Biochemist: What is the target, and where is the site?

Structural biologist: It is a DUF4279 domain-containing protein from Spirosoma, possibly just one domain. The site spans two helical stretches and their adjoining loops. Every structure and binding change here is a computer prediction, not a measurement.

Biochemist: Our binder is a nanobody, and both chains are numbered sequentially.

The target: MFTTWRLTQESPRLDRLATDYKSMSQTSIRVYLSVFGDCFDLTALTTLVGVTPTETGIKGQPIADRRTTYKETYWDLSIGPTESLDLAEVYEALLNKLNGSEEAICQFMSANHLSAKFNIVIYIVNGRTPGIYFNRAFLNSVEMLQAEVDIDTYVT

The starting nanobody: QVQLVESGGGLVQAGGSLRLSCVVSGSISENNVTGWYRQAPGKQRELVAAIFNDGNIRYVDSVKGRFTISKDNAKKTVYLQMNSLKPEDTADYFCNLLNLGAGATTVWGQGTQVTVSS

Computed backbone of the complex, before any changes:
């Protein structure tokens, strides 16, 4: 079952970020929550959150058009890319989709030994950069999920 | 072992109503979530609604105001009342149950078909 794998690719998330980078015409922001670990029931987490994830992967499954397998099981809920210089506009949209499910997510993560990360991806076009600040609502969500925050910038 | 059996599907005209039932048998933990999913031909299974043991409820936007999820704990039954049905609601409807304890897994029913004609 390896006919779809290719030697040249290691991470589908990184490849998708690179594809977004080449397509941006104005400064844009993507924010996504990733819940990840070795093994957990992705449908169970979807039911718990009450929102269909933007993307998932299962550790050990083949990645289409690549020679590698997923290195972890993950459940991603993404907003954007959105043309904006206002970071909070984008992460507040993500928090609204979560609609207060952070405590339930945290309990599920503890039971399944999972981790959470908020990922902020900024596609900078023509030197127009957003301010980076985190309001109380976002910081409370990060705390409740015991999440890390990762910011990636791509300059064109 | 926990088992789920859906019923109540059928053929209905647009604008009509159906009530789906999901009967749960077996031992159920107190900390659970029950969800309704649907799958149209050639499409991925998608969440429709979920009800938590504590009474919290979630709906996807496309069904808000038209669908109502509820439960009857005495009958171990979760309902999906579907009103103002549209042809786009045509799908196989599945219920699931999630226990939130350690090693959480989902149990699925076999599904019930809903067909909405225009």
């Amino acid at each position: 079952m390896f006919t779809t794998w290719r030697l040249t690719q290691e991470s589908p998330r990184l490849d998708r970020l690179a594809t977004d980078y080449k397509s941006m015409s104005q400064t844009s922001i993507r924010v996504y929550l990733s819940v990840f670990g070795d093994c957990f029931d992705l449908t169970a987490l979807t039911t718990l959150v009450g929102v269909t994830p933007t993307e998932t992967g299962i550790k050990g499954q083949p990645i289409a058009d690549r020679r590698t397998t997923y290195k972890e099981t993950y459940w991603d809920l993404s907003i954007g890319p959105t043309e904006s210089l206002d970071l909070a506009e984008v992460y507040e949209a993500l928090l609204n989709k979560l609609n207060g499910s952070e405590e339930a997510i945290c309990q599920f993560m503890s039971a399944n030994h999972l981790s959470a990360k908020f990922n902020i991806v900024i596609y900078i076009v023509n030197g127009r950069t957003p301010g980076i600040y985190f309001n109380r609502a976002f910081l409370n969500s990060v705390e409740m999920l015991q999440a890390e925050v990762d910011i990636d910038t791509y300059v064109t | 072992q926990v088992q789920l059996v859906e019923s109540g599907g059928g053929l209905v005209q647009a604008g009509g109503s159906l009530r789906l039932s999901c009967v749960v048998s077996g031992s159920i933990s107190e900390n659970n979530v029950t969800g309704w999913y649907r799958q149209a031909p050639g499409k991925q299974r998608e969440l429709v609604a979920a009800i938590f043991n504590d009474g919290n409820i979630r709906y996807v936007d496309s069904v808000k105001g038209r669908f109502t999820i509820s439960k009857d704990n005495a009958k171990k039954t979760v309902y999906l009342q579907m009103n103002s049905l549209k042809p786009e609601d045509t799908a196989d409807y599945f219920c699931n149950l999630l226990n939130l304890g350690a090693g959480a897994t989902t149990v699925w029913g076999q599904g019930t078909q809903v067909t909405v004609s225009s």

Take Val33Leu and Gly35Ser in CDR1 with Ala102Ser in CDR3. Good or bad for binding?

Structural biologist: The starting nanobody has no reliable placement, so the old residues have no assignable contacts. The prediction is bad. This candidate doesn't settle either, leaving the decline unexplained.

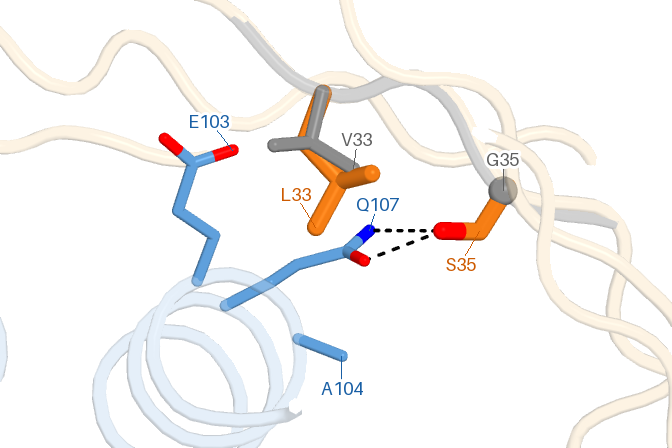
Val33Leu and Gly35Ser near target Glu103, Ala104 and Gln107, with the old binder laid onto the new pose, old side chains gray, new ones orange and target residues blue. Here and below, any dashes link polar atoms that lie close in one sampled model; the description keeps to bonds found in a majority of the models.

Biochemist: What's the likely effect of Leu100Arg, at a CDR3 position with no known partner?

Structural biologist: Likely a loss in binding. The pose stays uncertain, so I can't say why.

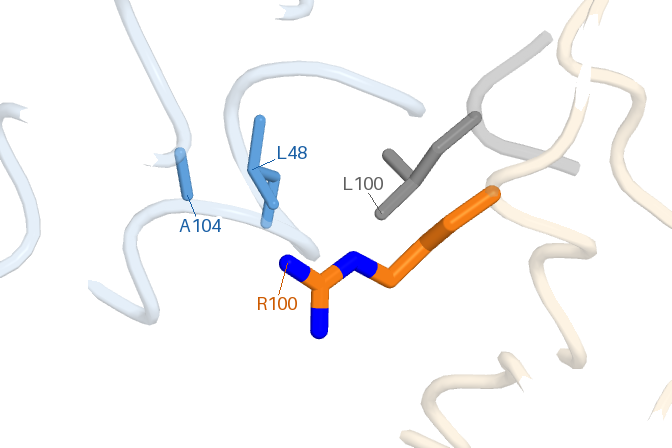
Leu100Arg with target Leu48 and Ala104.

Biochemist: Asn31 in CDR1 is also unplaced. What does Asn31His do to affinity?

Structural biologist: It is predicted to lower it, again with no trustworthy contacts to interpret.

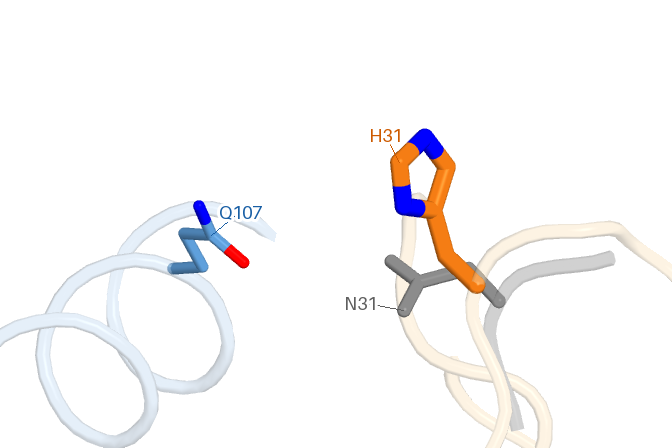
Asn31His with target Gln107.

Biochemist: How does binding shift with Gly35Leu, Arg58Glu and Ala104His, one unplaced residue from each CDR?

Structural biologist: Downward, in the model. Without a dependable pose, I can't apportion the blame.

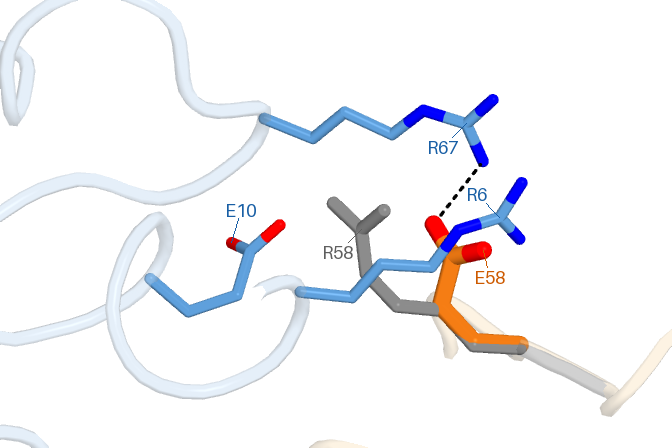
Arg58Glu near target Arg6, Glu10 and Arg67, with the old binder laid onto the new pose.

Biochemist: If we introduce Ala102Trp, where the alanine has no established contact, should we expect improvement?

Structural biologist: No, expect no meaningful change. The large ring leaves the docking unresolved, and we keep the starting sequence.

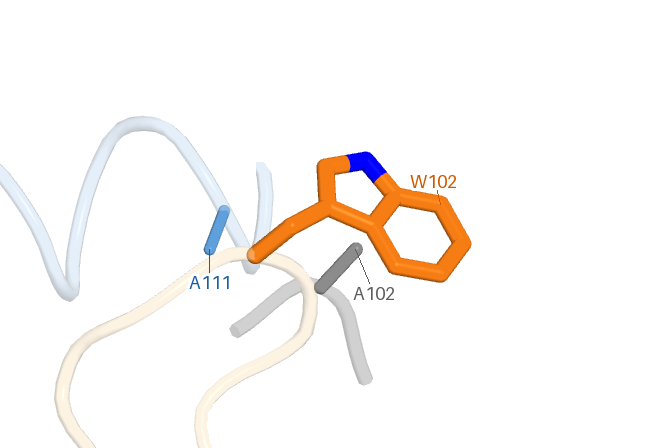
Ala102Trp with target Ala111.

Biochemist: Phe52 in CDR2 has no defined partner either. Is Phe52Arg positive, negative or null for affinity?

Structural biologist: Strongly positive, most likely. A credible pose appears, with Arg52 hydrogen-bonding to the backbone of target Leu48 and resting against target Ala104. Leu48 lies near a helix end, where exposed carbonyls plausibly welcome a long, positively charged donor. This becomes the parent sequence.

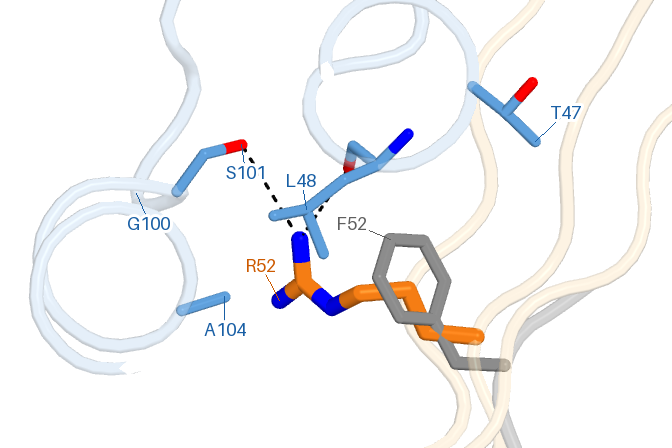
Phe52Arg with target Thr47, Leu48, Gly100, Ser101 and Ala104.

Biochemist: Arg58 in CDR2 now hydrogen-bonds to the backbone of target Val49 and Lys97 and touches target Gly50 and Asn99. Is Arg58Asn good or bad?

Structural biologist: Good, by prediction, and we carry it forward. Asn58 retains only the Gly50 contact, but the binder's Arg52 now meets target Ser101, its Asn56 bonds to the target's Asn99 backbone, and its Leu98 reaches target Leu48. Binder Ala50 eases off target Thr47. Shortening residue 58 may let its neighbors seat better.

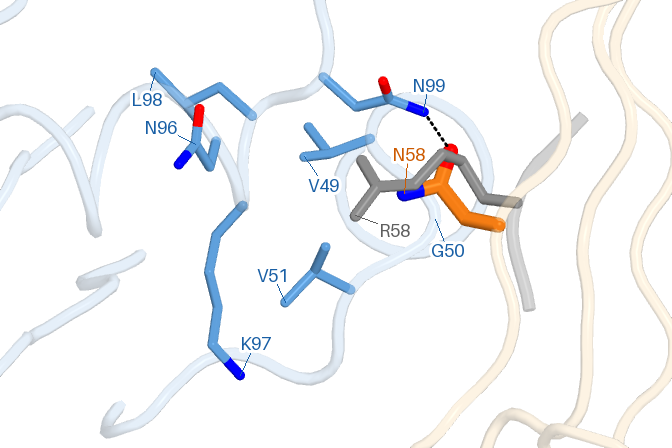
Arg58Asn with target Val49, Gly50, Lys97 and Asn99.

Biochemist: What's the likely effect of Arg52His, Asn58Ser and Ala102Thr together?

Structural biologist: In the parent sequence, Arg52 touches target Ser101, Asn58 touches target Gly50, and Ala102 has no lasting contact. Likely a large loss in binding. His52 lies against target Leu48 and bonds to its backbone, Ser58 still meets Gly50, and Thr102 stays free. Losing arginine's reach and charge may matter, but this candidate doesn't isolate that.

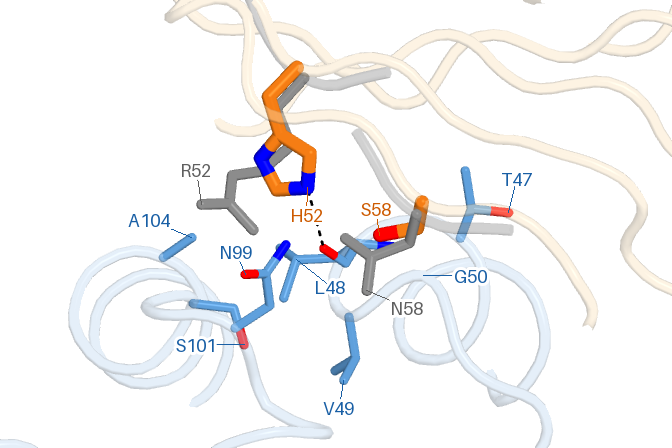
Arg52His and Asn58Ser with target Leu48, Gly50 and Ser101.

Biochemist: Asn31 hydrogen-bonds to target Gln107 in the parent sequence. What does Asn31Ala do to affinity?

Structural biologist: Predicted affinity holds steady. Alanine makes no persistent contact, so that bond seems dispensable, perhaps because water serves both amides equally well.

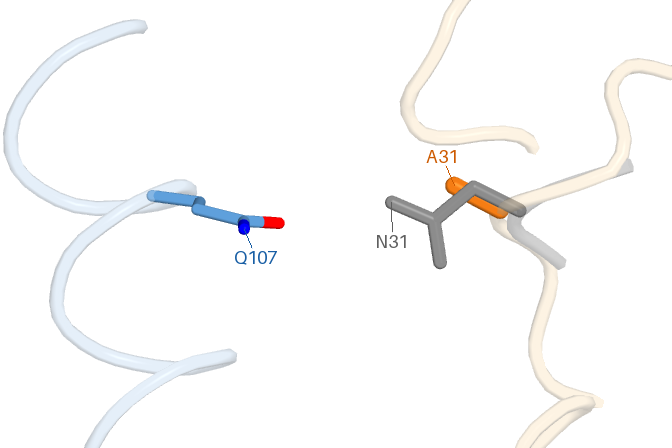
Asn31Ala with target Gln107.

Biochemist: How does binding shift with Ala50Leu, Asn58Thr and Asn96Leu?

Structural biologist: Ala50 in CDR2 grazes target Thr47 and Gly50, Asn58 contacts that glycine, and Asn96 in CDR3 hydrogen-bonds to Thr47. Modelled binding shifts downward. Both new leucines press on Thr47, as does binder Leu98, while Thr58 keeps Gly50 and Arg52 regains the target's Leu48 backbone. However, the Asn96 bond disappears, along with binder Tyr37's bond to the Thr47 backbone, Asn31's to Gln107, and Val33's contact with Leu48. I suspect Thr47 prefers polar partners to hydrophobic crowding, though the mutations can't be separated.

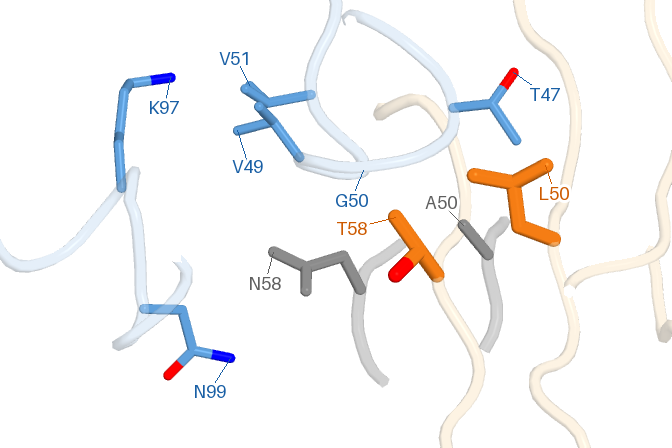
Asn58Thr and Ala50Leu with target Thr47, Gly50 and Asn99.

Biochemist: Gly35 only brushes target Thr47. Should we expect Gly35Tyr to improve the binder?

Structural biologist: No, expect a steep decline. The model can no longer place the nanobody reliably. There is probably no room for a ring where the target helix passes so close.

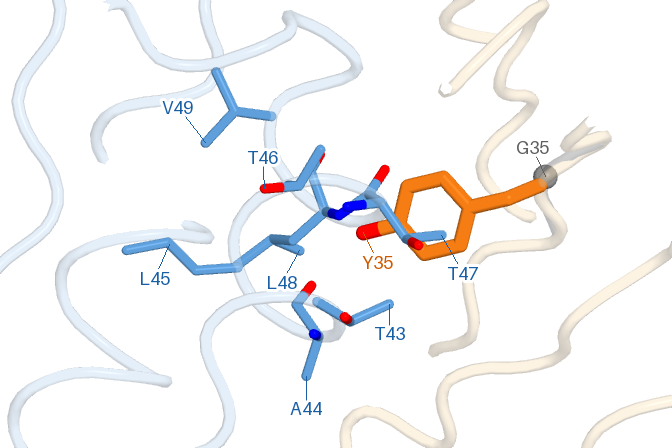
Gly35Tyr beside target Thr43 through Val49, with the variant laid onto the parent sequence's pose.

Biochemist: Rate Asn31Gln, which lengthens the amide that bonds to target Gln107.

Structural biologist: Null, most likely. Glutamine just skims Gln107. As with alanine, giving up the bond appears to cost little.

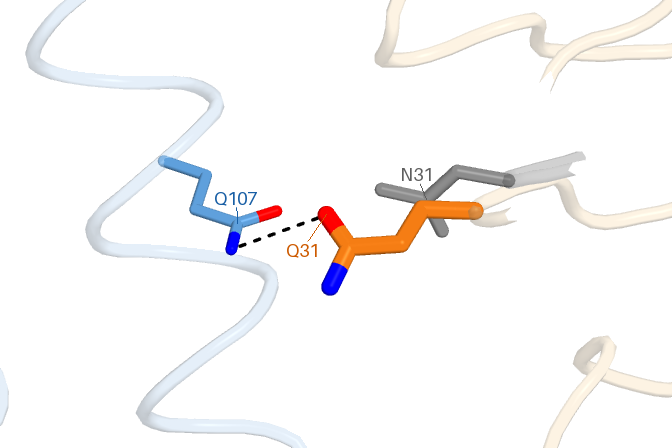
Asn31Gln with target Gln107.

Biochemist: Arg52 sits against target Ser101. Good or bad for binding: Arg52Leu?

Structural biologist: Very bad, the model says. Leucine makes only glancing contacts with target Thr47 through Gly50, Asn99 and Ser101. Farther away, binder Leu47 loses target Thr46, and binder Thr106 loses target Ala44. Considering phenylalanine and histidine too, I infer that this spot wants arginine's combination of length, charge and hydrogen bonding.

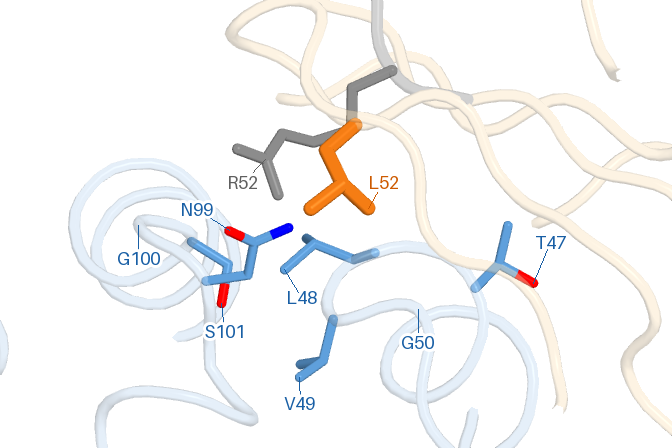
Arg52Leu with target Leu48, Asn99 and Ser101.

Biochemist: Thr105 in CDR3 lightly touches target Asp41. What's the likely effect of Thr105Glu?

Structural biologist: Likely no real change. Glutamate finds no stable partner and may simply point into solvent, avoiding the like charge.

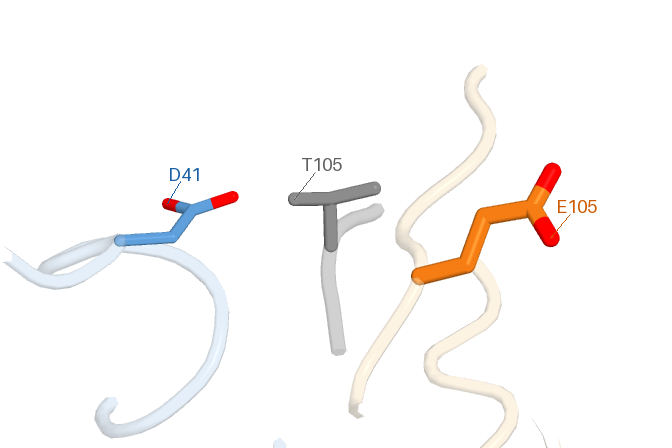
Thr105Glu with target Asp41.

Biochemist: What do Val33Gln, Asn96Ser and Leu100Val together do to affinity?

Structural biologist: Val33 rests on target Thr47 and Leu48, Asn96 bonds to Thr47, and Leu100 covers Leu48. Predicted affinity falls sharply, and the pose becomes unreliable. One hydrophobic side chain turns polar, another shrinks, and a hydrogen-bonding partner shortens. Any of these could undermine the grip on that helix.

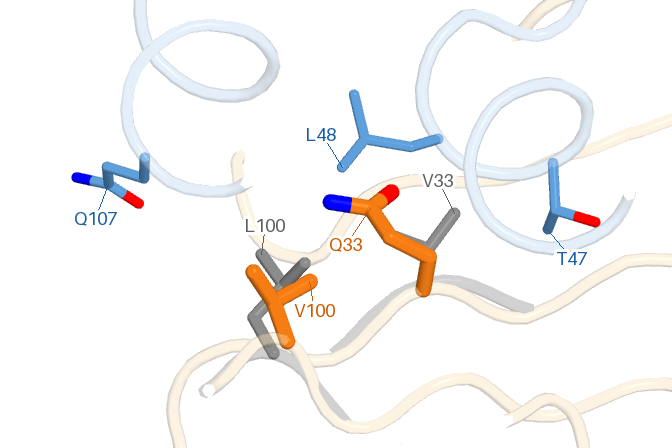
Val33Gln and Leu100Val with target Thr47, Leu48 and Gln107.

Biochemist: How does binding shift with Asn56Arg in CDR2 plus Ala104Phe and Thr106Ser in CDR3?

Structural biologist: Asn56 bonds to the target's Asn99 backbone, and binder Ala104 touches target Phe108. Thr106 meets target Ala44 and bonds through its backbone to target Asp41. The predicted shift is upward, so we keep all three. Arg56 preserves its bond and adds packing against Asn99, while Phe104 spreads across target Leu48, Gln107, Phe108 and Ala111. Ser106 merely grazes Asp41, and Asn31 loses its Gln107 bond. Filling that largely hydrophobic patch is an attractive explanation, but no mutation can take sole credit.

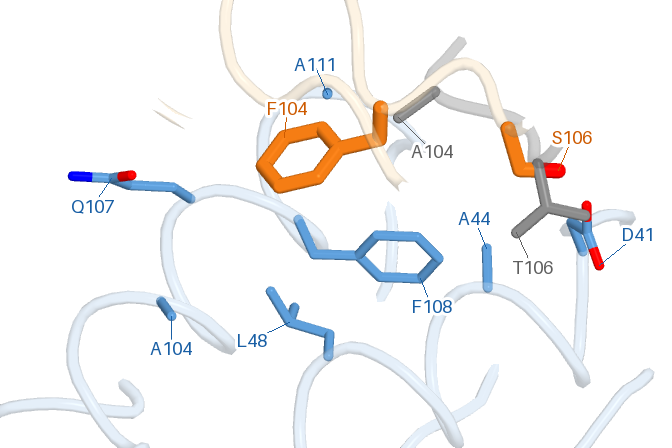
Ala104Phe and Thr106Ser with target Asp41, Ala44, Leu48, Gln107, Phe108 and Ala111.

Biochemist: Which design is best overall?

Structural biologist: That last candidate, carrying Phe52Arg, Asn56Arg, Arg58Asn, Ala104Phe and Thr106Ser. It has a confidently modelled interface and is predicted to bind far better than the start.

Its sequence: QVQLVESGGGLVQAGGSLRLSCVVSGSISENNVTGWYRQAPGKQRELVAAIRNDGRINYVDSVKGRFTISKDNAKKTVYLQMNSLKPEDTADYFCNLLNLGAGFTSVWGQGTQVTVSS

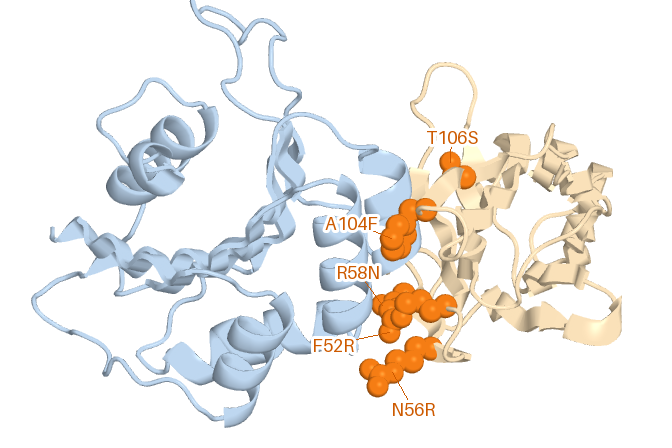
The final complex, with the target pale blue, the binder pale orange and side chains that differ from the start as orange spheres.

Biochemist: So what does this target want from a binder?

Structural biologist: The predictions favor hydrophobic cover for target Leu48, supplied by binder Val33, Leu98, Leu100 and Phe104, whose ring extends to target Phe108. Beside that, target Thr47 takes hydrogen bonds from binder Tyr37 and Asn96. The framework helps too, with binder Tyr37 and Trp108 on target Thr43, and binder Leu47 on target Thr46, Gly50 and Val51.

The target's loop around Asn99 suits polar partners. In the final model, binder Arg52, Arg56, Asn58 and the Ile57 backbone all hydrogen-bond to that residue. Arginine at 52 is the best-supported single choice, and asparagine is favored over arginine at 58.

Binder positions 31 and 105 look tolerant in the docked designs. The predictions argue against bulk at 35 and against replacing Arg52. More tentatively, since those mutations come in groups, avoid thinning the cover on target Leu48 or trading the hydrogen bonds to target Thr47 for hydrophobic packing.